# Design review: a minibinder against the peptidase HycI

The starting design was a 65-residue minibinder that laid its first and third helices against HycI, a hydrogenase maturation peptidase from Methanobrevibacter. All structures and binding outcomes described here were computed, not measured.

Target sequence: MIILGIGNELKCDDGVGPFVIDELKDLENPNLIIIDGKTVPENFTGKIRKEQPSHVILVDACLMGCKPGEFKIVDKDDFVNIGISTHSMSLSYFVKYLERDNDFKIIFVGIEPESMDYSDKPTPTVQKGAYKFINILKEIL

Starting binder: PSPRERRQRRRNRIIRMLVIFYVAKHGLPISVDALDDAEVAAVAEELGRRDPRFAAARRAGLARV

The two are predicted to dock like this:
């Protein structure tokens, strides 16, 4: 299994993907690989294909029409129906490119942003929401 | 879909993700992708009976829904 965080750490809540990855890195093991994709997730497609995971979990900020800091878990088949990710067009091409000639499943975890201003940290609201997701995973990992 | 159906779909997706993570961590011989939502829910109930930490994660994940 691979967890891949996506986002720009310099754009406040757009950095929530990398923020989640940083909090989960100490859980990495042979069955769970954790990748900080930052703004260049496409640079990791070779590594992802080489690992042959059962699932790839994508974590990114996404405008989903819910409260800031809320997260939703979306199957790839519903990507077109979720709100605009900060990299939504790139994400669709990345997912299609990543699935080419592979059997692994892709799951998207979107976290609703509050602000995309210049900041090297997510807002407190989005951090709190991210920790709800992180703490759920830490309970079972 | 109705508000009730949307909430049930969100709950089902959370449960499925938790089962996927647990199965992967413990190397269980379960093809979760081959299971429908009712079958995944049954697996999740069994895992909760066997492991209090899974039961706790499931309660925490569903409390926000």
């Amino acid at each position: 299994m691979i967890i891949l965080g996506i986002g720009n750490e310099l754009k406040c809540d757009d950095g929530v993907g990398p923020f989640v990855i940083d909090e989960l890195k100490d859980l990495e093991n042979p069955n769970l690989i954790i990748i900080d994709g930052k703004t260049v997730p496409e640079n990791f497609t070779g590594k992802i294909r080489k690992e042959q995971p059962s699932h790839v979990i994508l974590v990114d900020a996404c405008l989903m029409g819910c409260k800031p800091g809320e997260f939703k878990i979306v199957d790839k088949d519903d990507f077109v129906n979720i709100g605009i990710s900060t990299h939504s067009m790139s994400l669709s091409y990345f997912v299609k490119y990543l699935e080419r000639d592979n059997d692994f499943k892709i799951i998207f975890v979107g976290i609703e942003p509050e602000s995309m201003d210049y900041s090297d940290k997510p807002t407190p609201t989005v951090q709190k929401g991210a920790y709800k997701f992180i703490n759920i995973l830490k309970e079972i990992l | 879909p109705s508000p009730r159906e949307r909430r049930q779909r969100r709950r089902n997706r959370i449960i499925r993700m938790l089962v996927i993570f647990y199965v992967a961590k413990h190397g269980l011989p379960i093809s979760v992708d081959a299971l429908d939502d009712a079958e995944v829910a049954a697996v999740a109930e069994e895992l909760g009976r066997r492991d209090p930490r899974f039961a706790a994660a499931r309660r925490a994940g569903l409390a926000r829904v």

Helix 1 crossed the target's strands and C-terminal helix, setting binder Met17, Leu18 and Phe21 against a hydrophobic patch that included target Ile57, Ile73, Phe133 and Ile140. Helix 3 ran past target Ile136 and Glu139, while Asp33, in a binder loop, reached target His55.

## 1. Phe21Leu

Binder Phe21 sat among target Met1, Ile3, Ile57, Leu137 and Leu141. Leucine made a far better predicted binder, which became the incumbent. It kept contact with target Met1, Ile57 and Leu141, and binder Met17 gained target Ile107. The smaller side chain probably suited the available space better than a rigid ring.

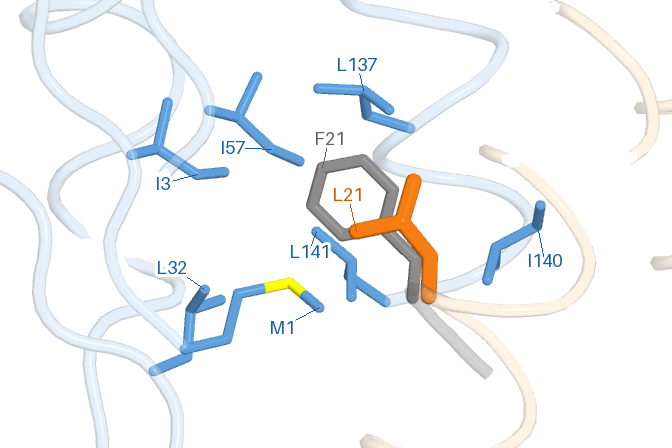
Phe21Leu, with the old side chain gray, the new one orange, and target residues including Met1, Ile57 and Leu141 blue. These views use one predicted model apiece and draw its polar contacts as dashes; only those that persist from model to model count as bonds in the text.

## 2. Arg53Glu

In helix 3, binder Arg53 lay against target Glu139 and hydrogen-bonded to its backbone. Glutamate ranked far worse and was dropped. The variant could not be placed reliably, plausibly because the mutation removed a hydrogen-bond donor and brought two negative charges together.

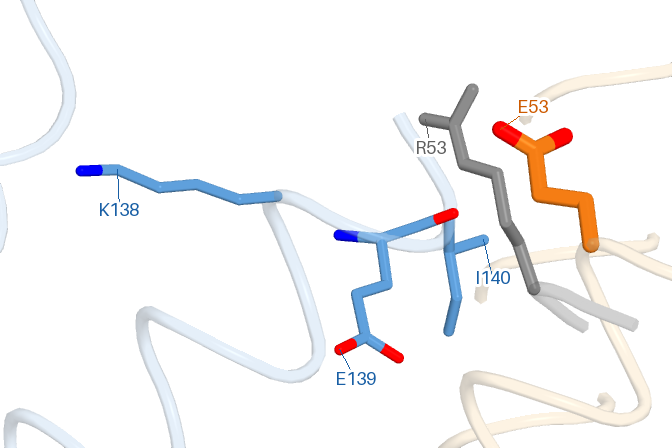
Arg53Glu beside target Lys138, Glu139 and Ile140.

## 3. Phe54Ala

Binder Phe54 only grazed target Ile140. With alanine, predicted binding was far weaker, so the incumbent stayed. No dependable binding arrangement emerged. So slight a contact does not explain the loss; the ring may have supported the binder's own fold.

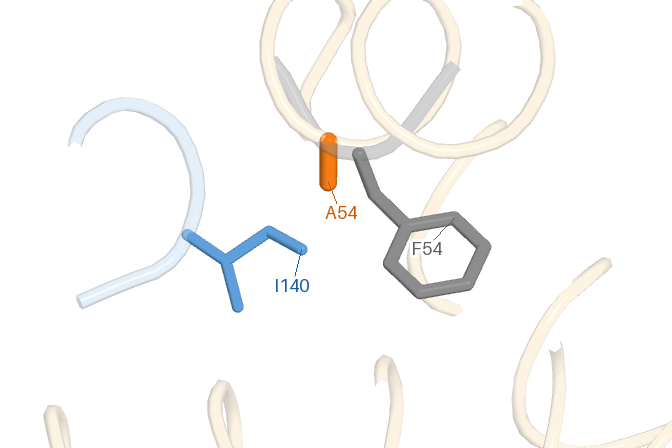
Phe54Ala near target Ile140.

## 4. Tyr22Phe + Asp33Leu

Binder Tyr22 rested on target Ile140, and binder Asp33 hydrogen-bonded to target His55. The pair was predicted to be very harmful and was discarded. The binder's placement became uncertain. Both mutations removed polar groups, but their effects could not be separated.

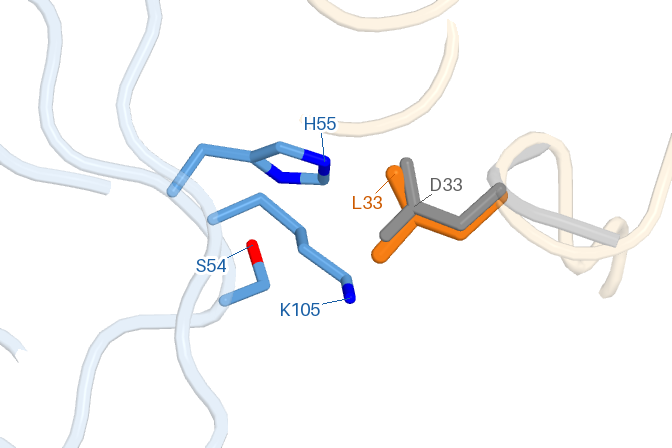
Asp33Leu, overlaid on the incumbent's pose, near target Ser54, His55 and Lys105.

## 5. Ser31Asp + Ala56Thr

Binder Ser31, in the loop, had no consistent target partner, and binder Ala56 just brushed target Glu139. The variant ranked about level with the incumbent and was not kept. Asp31 also found no lasting partner, while Thr56 met target Glu139 more fully and binder Arg13 reached target Asp75.

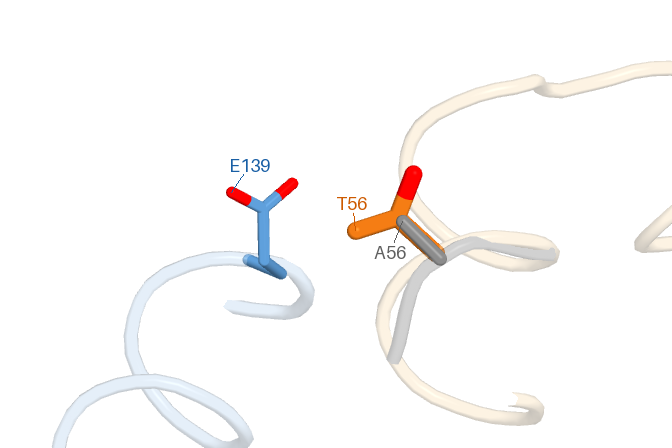
Ala56Thr, from the paired mutations, beside target Glu139.

## 6. Ala56Thr

This step changed only binder Ala56, with its glancing contact to target Glu139. Threonine was predicted to be harmless but no improvement, and alanine stayed. Thr56 again leaned on that glutamate, suggesting that extra contact here was worth little.

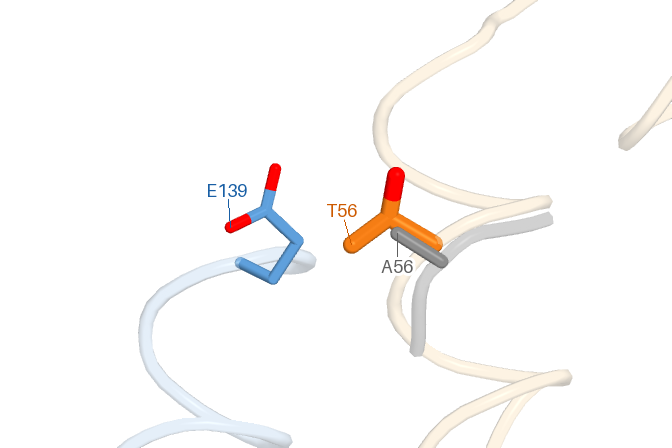
Ala56Thr alone, beside target Glu139.

## 7. Ala60Gly

The methyl group of binder Ala60 rested against target Ile136. Glycine gave a far poorer predicted binder and was rejected. Little of the contact survived, and glycine's flexibility may also have destabilized helix 3.

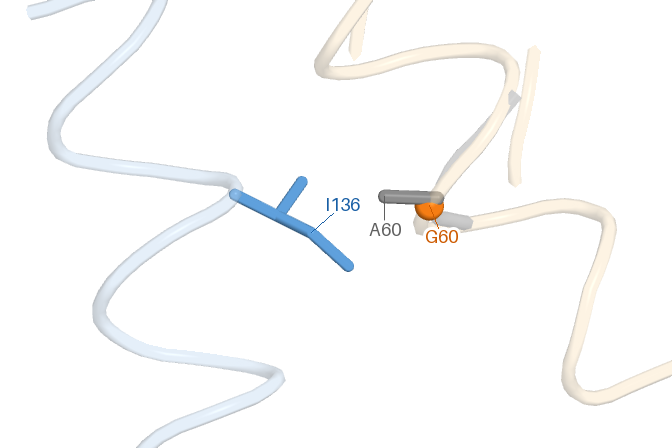
Ala60Gly facing target Ile136.

## 8. Ala57Leu

Binder Ala57 was tucked against target Glu139 and Ile140. Leucine was expected to hurt badly and was not adopted. The complex had no well-defined arrangement, perhaps because the helices approached too closely here to admit a larger side chain.

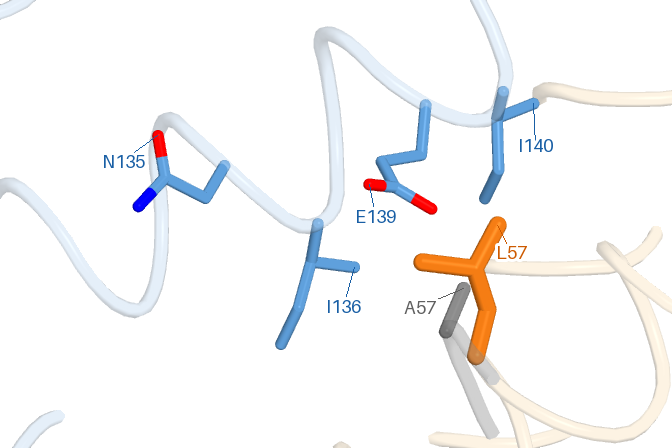
Ala57Leu among target Asn135, Ile136, Glu139 and Ile140.

## 9. Arg13Leu + Asp33Ser

Binder Arg13 touched target Ile73 and hydrogen-bonded to its backbone, while binder Asp33 bonded to target His55. Together the mutations ranked worse, leaving the incumbent in place. Leu13 spread across target Ile73, Val74 and Asp75, and Ser33 made a backbone hydrogen bond with target Lys105. Losing the original hydrogen bonds may have outweighed these gains, though neither mutation could be singled out.

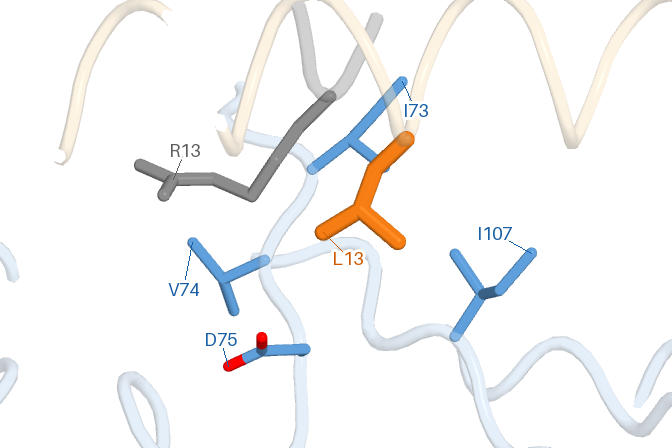
Arg13Leu near target Ile73, Val74 and Asp75.

## 10. Ile20Asp

Binder Ile20 lay against target His55. Aspartate left predicted binding about the same, and the incumbent was retained. Asp20 formed a hydrogen bond with target His55 and a salt bridge with target Lys105, but binder Leu21 and Tyr22 lost contact with target Leu141 and Ile140, respectively. Polar gains and hydrophobic losses may have cancelled.

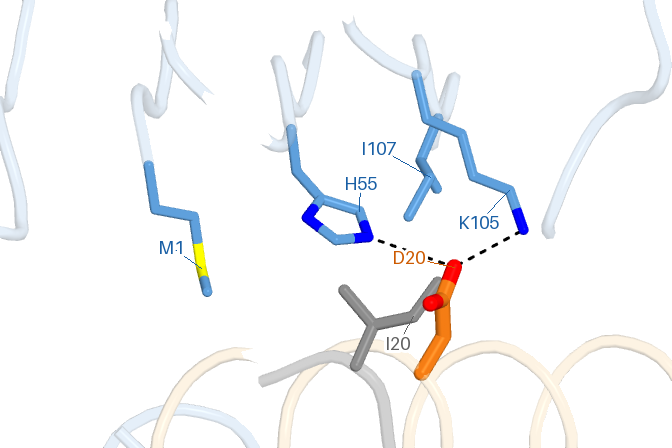
Ile20Asp near target Met1, His55, Lys105 and Ile107.

## 11. Ile20Asp + Arg64Ala

In the incumbent, binder Ile20 touched target His55, and binder Arg64 lay against the similarly charged target Lys132. The double mutant ranked better and became the incumbent. Asp20 again paired with target Lys105, and Ala64 settled on target Phe71. Since Ile20Asp alone had been neutral, the gain probably came from relieving repulsion at position 64, either independently or in concert with Asp20.

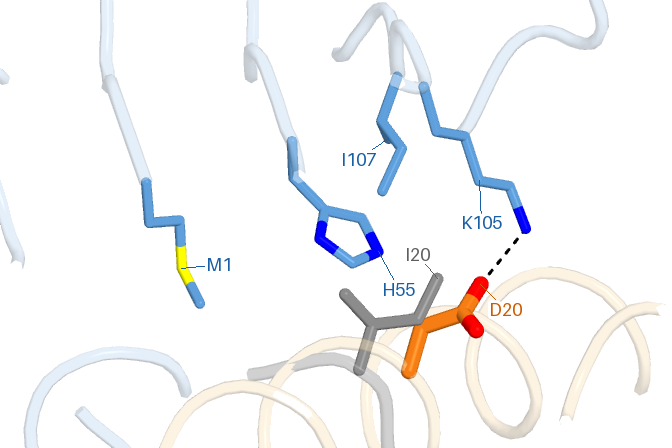
Ile20Asp, from the paired mutations, beside target His55 and Lys105.

## 12. Arg13Leu

Binder Arg13 now touched target Ile73 and formed a salt bridge with target Asp78. Leucine ranked about the same and was not carried forward. It preserved the contact with target Ile73, while binder Arg9 formed salt bridges to target Asp75 and Asp78, possibly compensating. This cast suspicion on Asp33Ser in step 9, although the incumbent had changed since then.

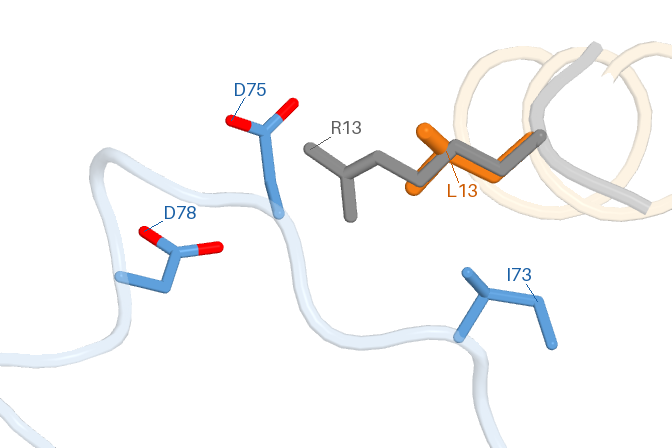
Arg13Leu near target Ile73, Asp75 and Asp78.

## 13. Lys25Met + Arg53Phe

Binder Lys25 hydrogen-bonded to the backbone of target Leu141. Binder Arg53 bonded to the backbones of target Lys138 and Glu139 and formed a salt bridge with the latter. Replacing both made predicted binding far weaker, and the variant was set aside. Met25 touched target Met1 and Leu141, and Phe53 touched target Glu139, but those polar bonds were gone. Nonpolar contact was apparently a poor substitute, though each mutation's share was unknown.

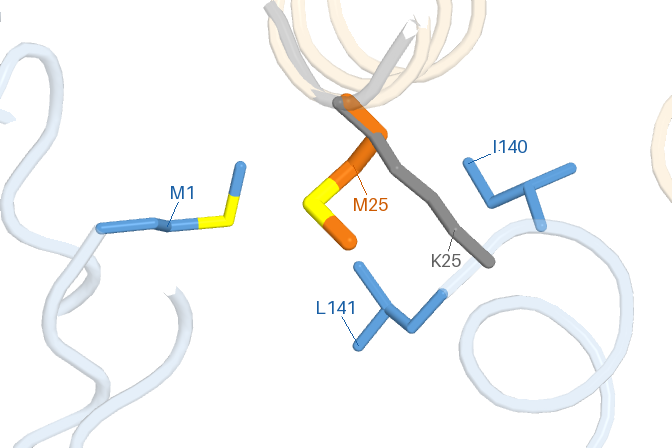
Lys25Met near target Met1, Ile140 and Leu141.

## 14. Leu21Phe

Binder Leu21 nestled among target Met1, His55, Ile57 and Ile140. Restoring phenylalanine ranked far worse, so leucine remained. The ring additionally reached target Ile107 and Leu137, but binder Met17 lost target Ile107 and binder Lys25 no longer rested on target Leu141. As in step 1, the bulkier residue seemed to make its contacts at its neighbors' expense.

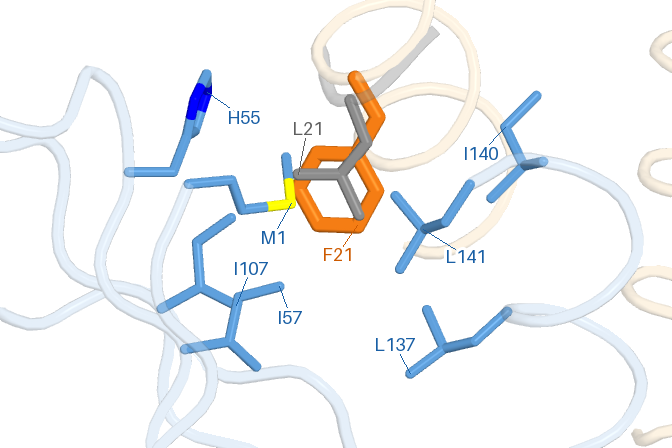
Leu21Phe among target Met1, His55, Ile57, Ile107, Leu137 and Ile140.

## 15. Ala57Arg

Binder Ala57 sat against target Glu139. Arginine produced a far poorer predicted binder and was dropped. No trustworthy placement was found, despite the opposite charge nearby. With leucine also faring badly here, size was the likelier problem than polarity.

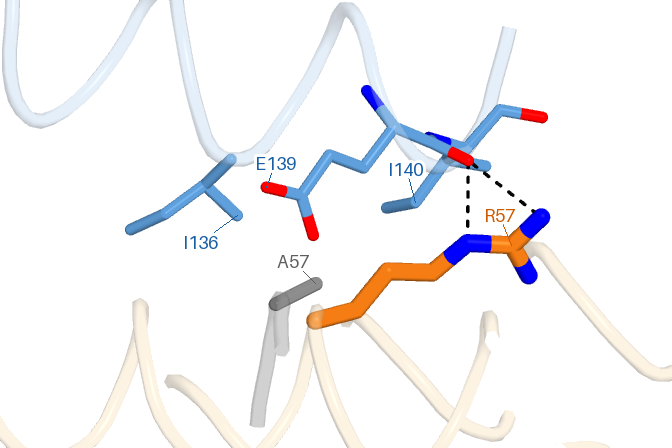
Ala57Arg beside target Ile136, Glu139 and Ile140.

## 16. Arg10Gln

Binder Arg10 lay along target Lys72, putting two positive charges close together. Glutamine was predicted to be helpful, and this variant became the incumbent. Gln10 kept that contact and hydrogen-bonded to the backbone of target Ile73, where binder Arg13 also regained its bond. Less repulsion and better bonding to the strand probably both contributed.

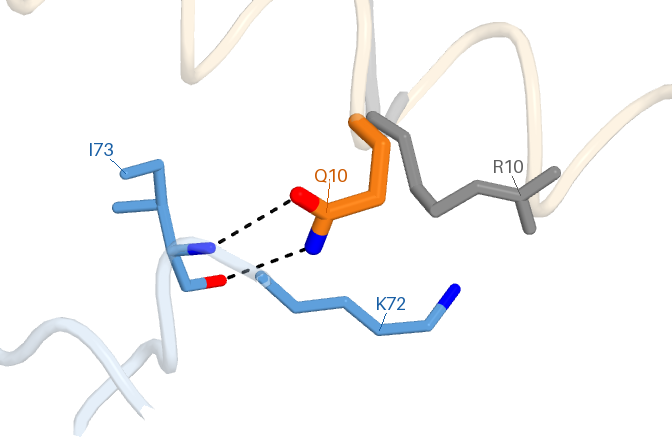
Arg10Gln beside target Lys72 and Ile73.

## 17. Lys25Arg

Binder Lys25 rested on target Leu141 and bonded to its backbone. Arginine made no appreciable difference to predicted binding, so lysine stayed. Arg25 preserved both interactions, and binder Tyr22 regained target Ile140. Either long, positive hydrogen-bond donor appeared to serve.

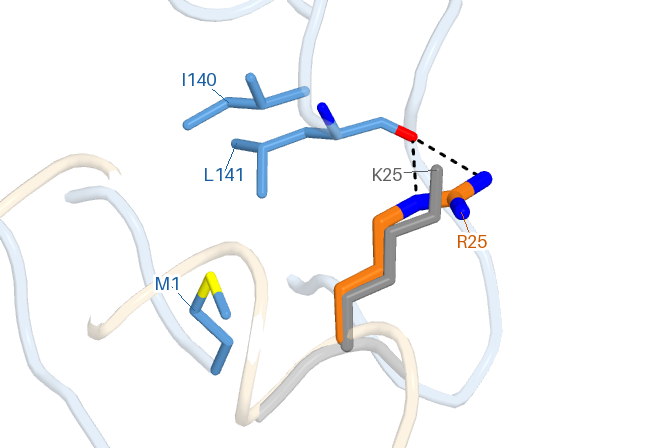
Lys25Arg near target Met1, Ile140 and Leu141.

## The resulting design and what HycI wants from a binder

The best design came from step 16 and carried Arg10Gln + Ile20Asp + Phe21Leu + Arg64Ala. It ranked far better than the start, and its interface was predicted with confidence.

Final binder: PSPRERRQRQRNRIIRMLVDLYVAKHGLPISVDALDDAEVAAVAEELGRRDPRFAAARRAGLAAV

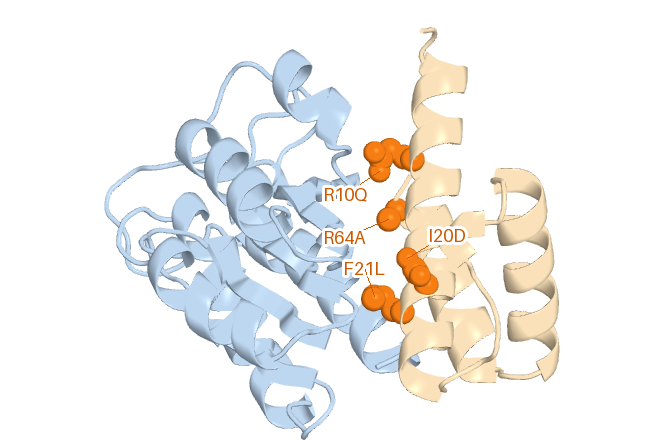
The final complex, with the target pale blue, the binder pale orange, and side chains that differ from the start as orange spheres.

The predictions favor a hydrophobic center of moderate bulk. Binder position 21 strongly prefers leucine to phenylalanine, alongside Met17 and Leu18, which were never varied. Where helix 3 meets the target's C-terminal helix, they favor alanine at binder positions 57 and 60: avoid enlarging the first or reducing the second to glycine. Binder Phe54 is worth keeping despite its slight contact.

Around that center, the predictions favor positive hydrogen-bond donors facing the target's C-terminal end, with arginine at binder position 53, where glutamate should be avoided, and lysine or arginine at 25. Near target Lys72 and Lys132, they favor neutral residues over arginine, namely binder Gln10 and, less cleanly isolated, Ala64. Binder Asp20 and Asp33 complement target Lys105, although the first was neutral alone and the second was only changed in pairs. Binder positions 13, 31 and 56 appear more tolerant. Added contacts alone were a poor guide to predicted binding; fit and local charge seemed to matter more.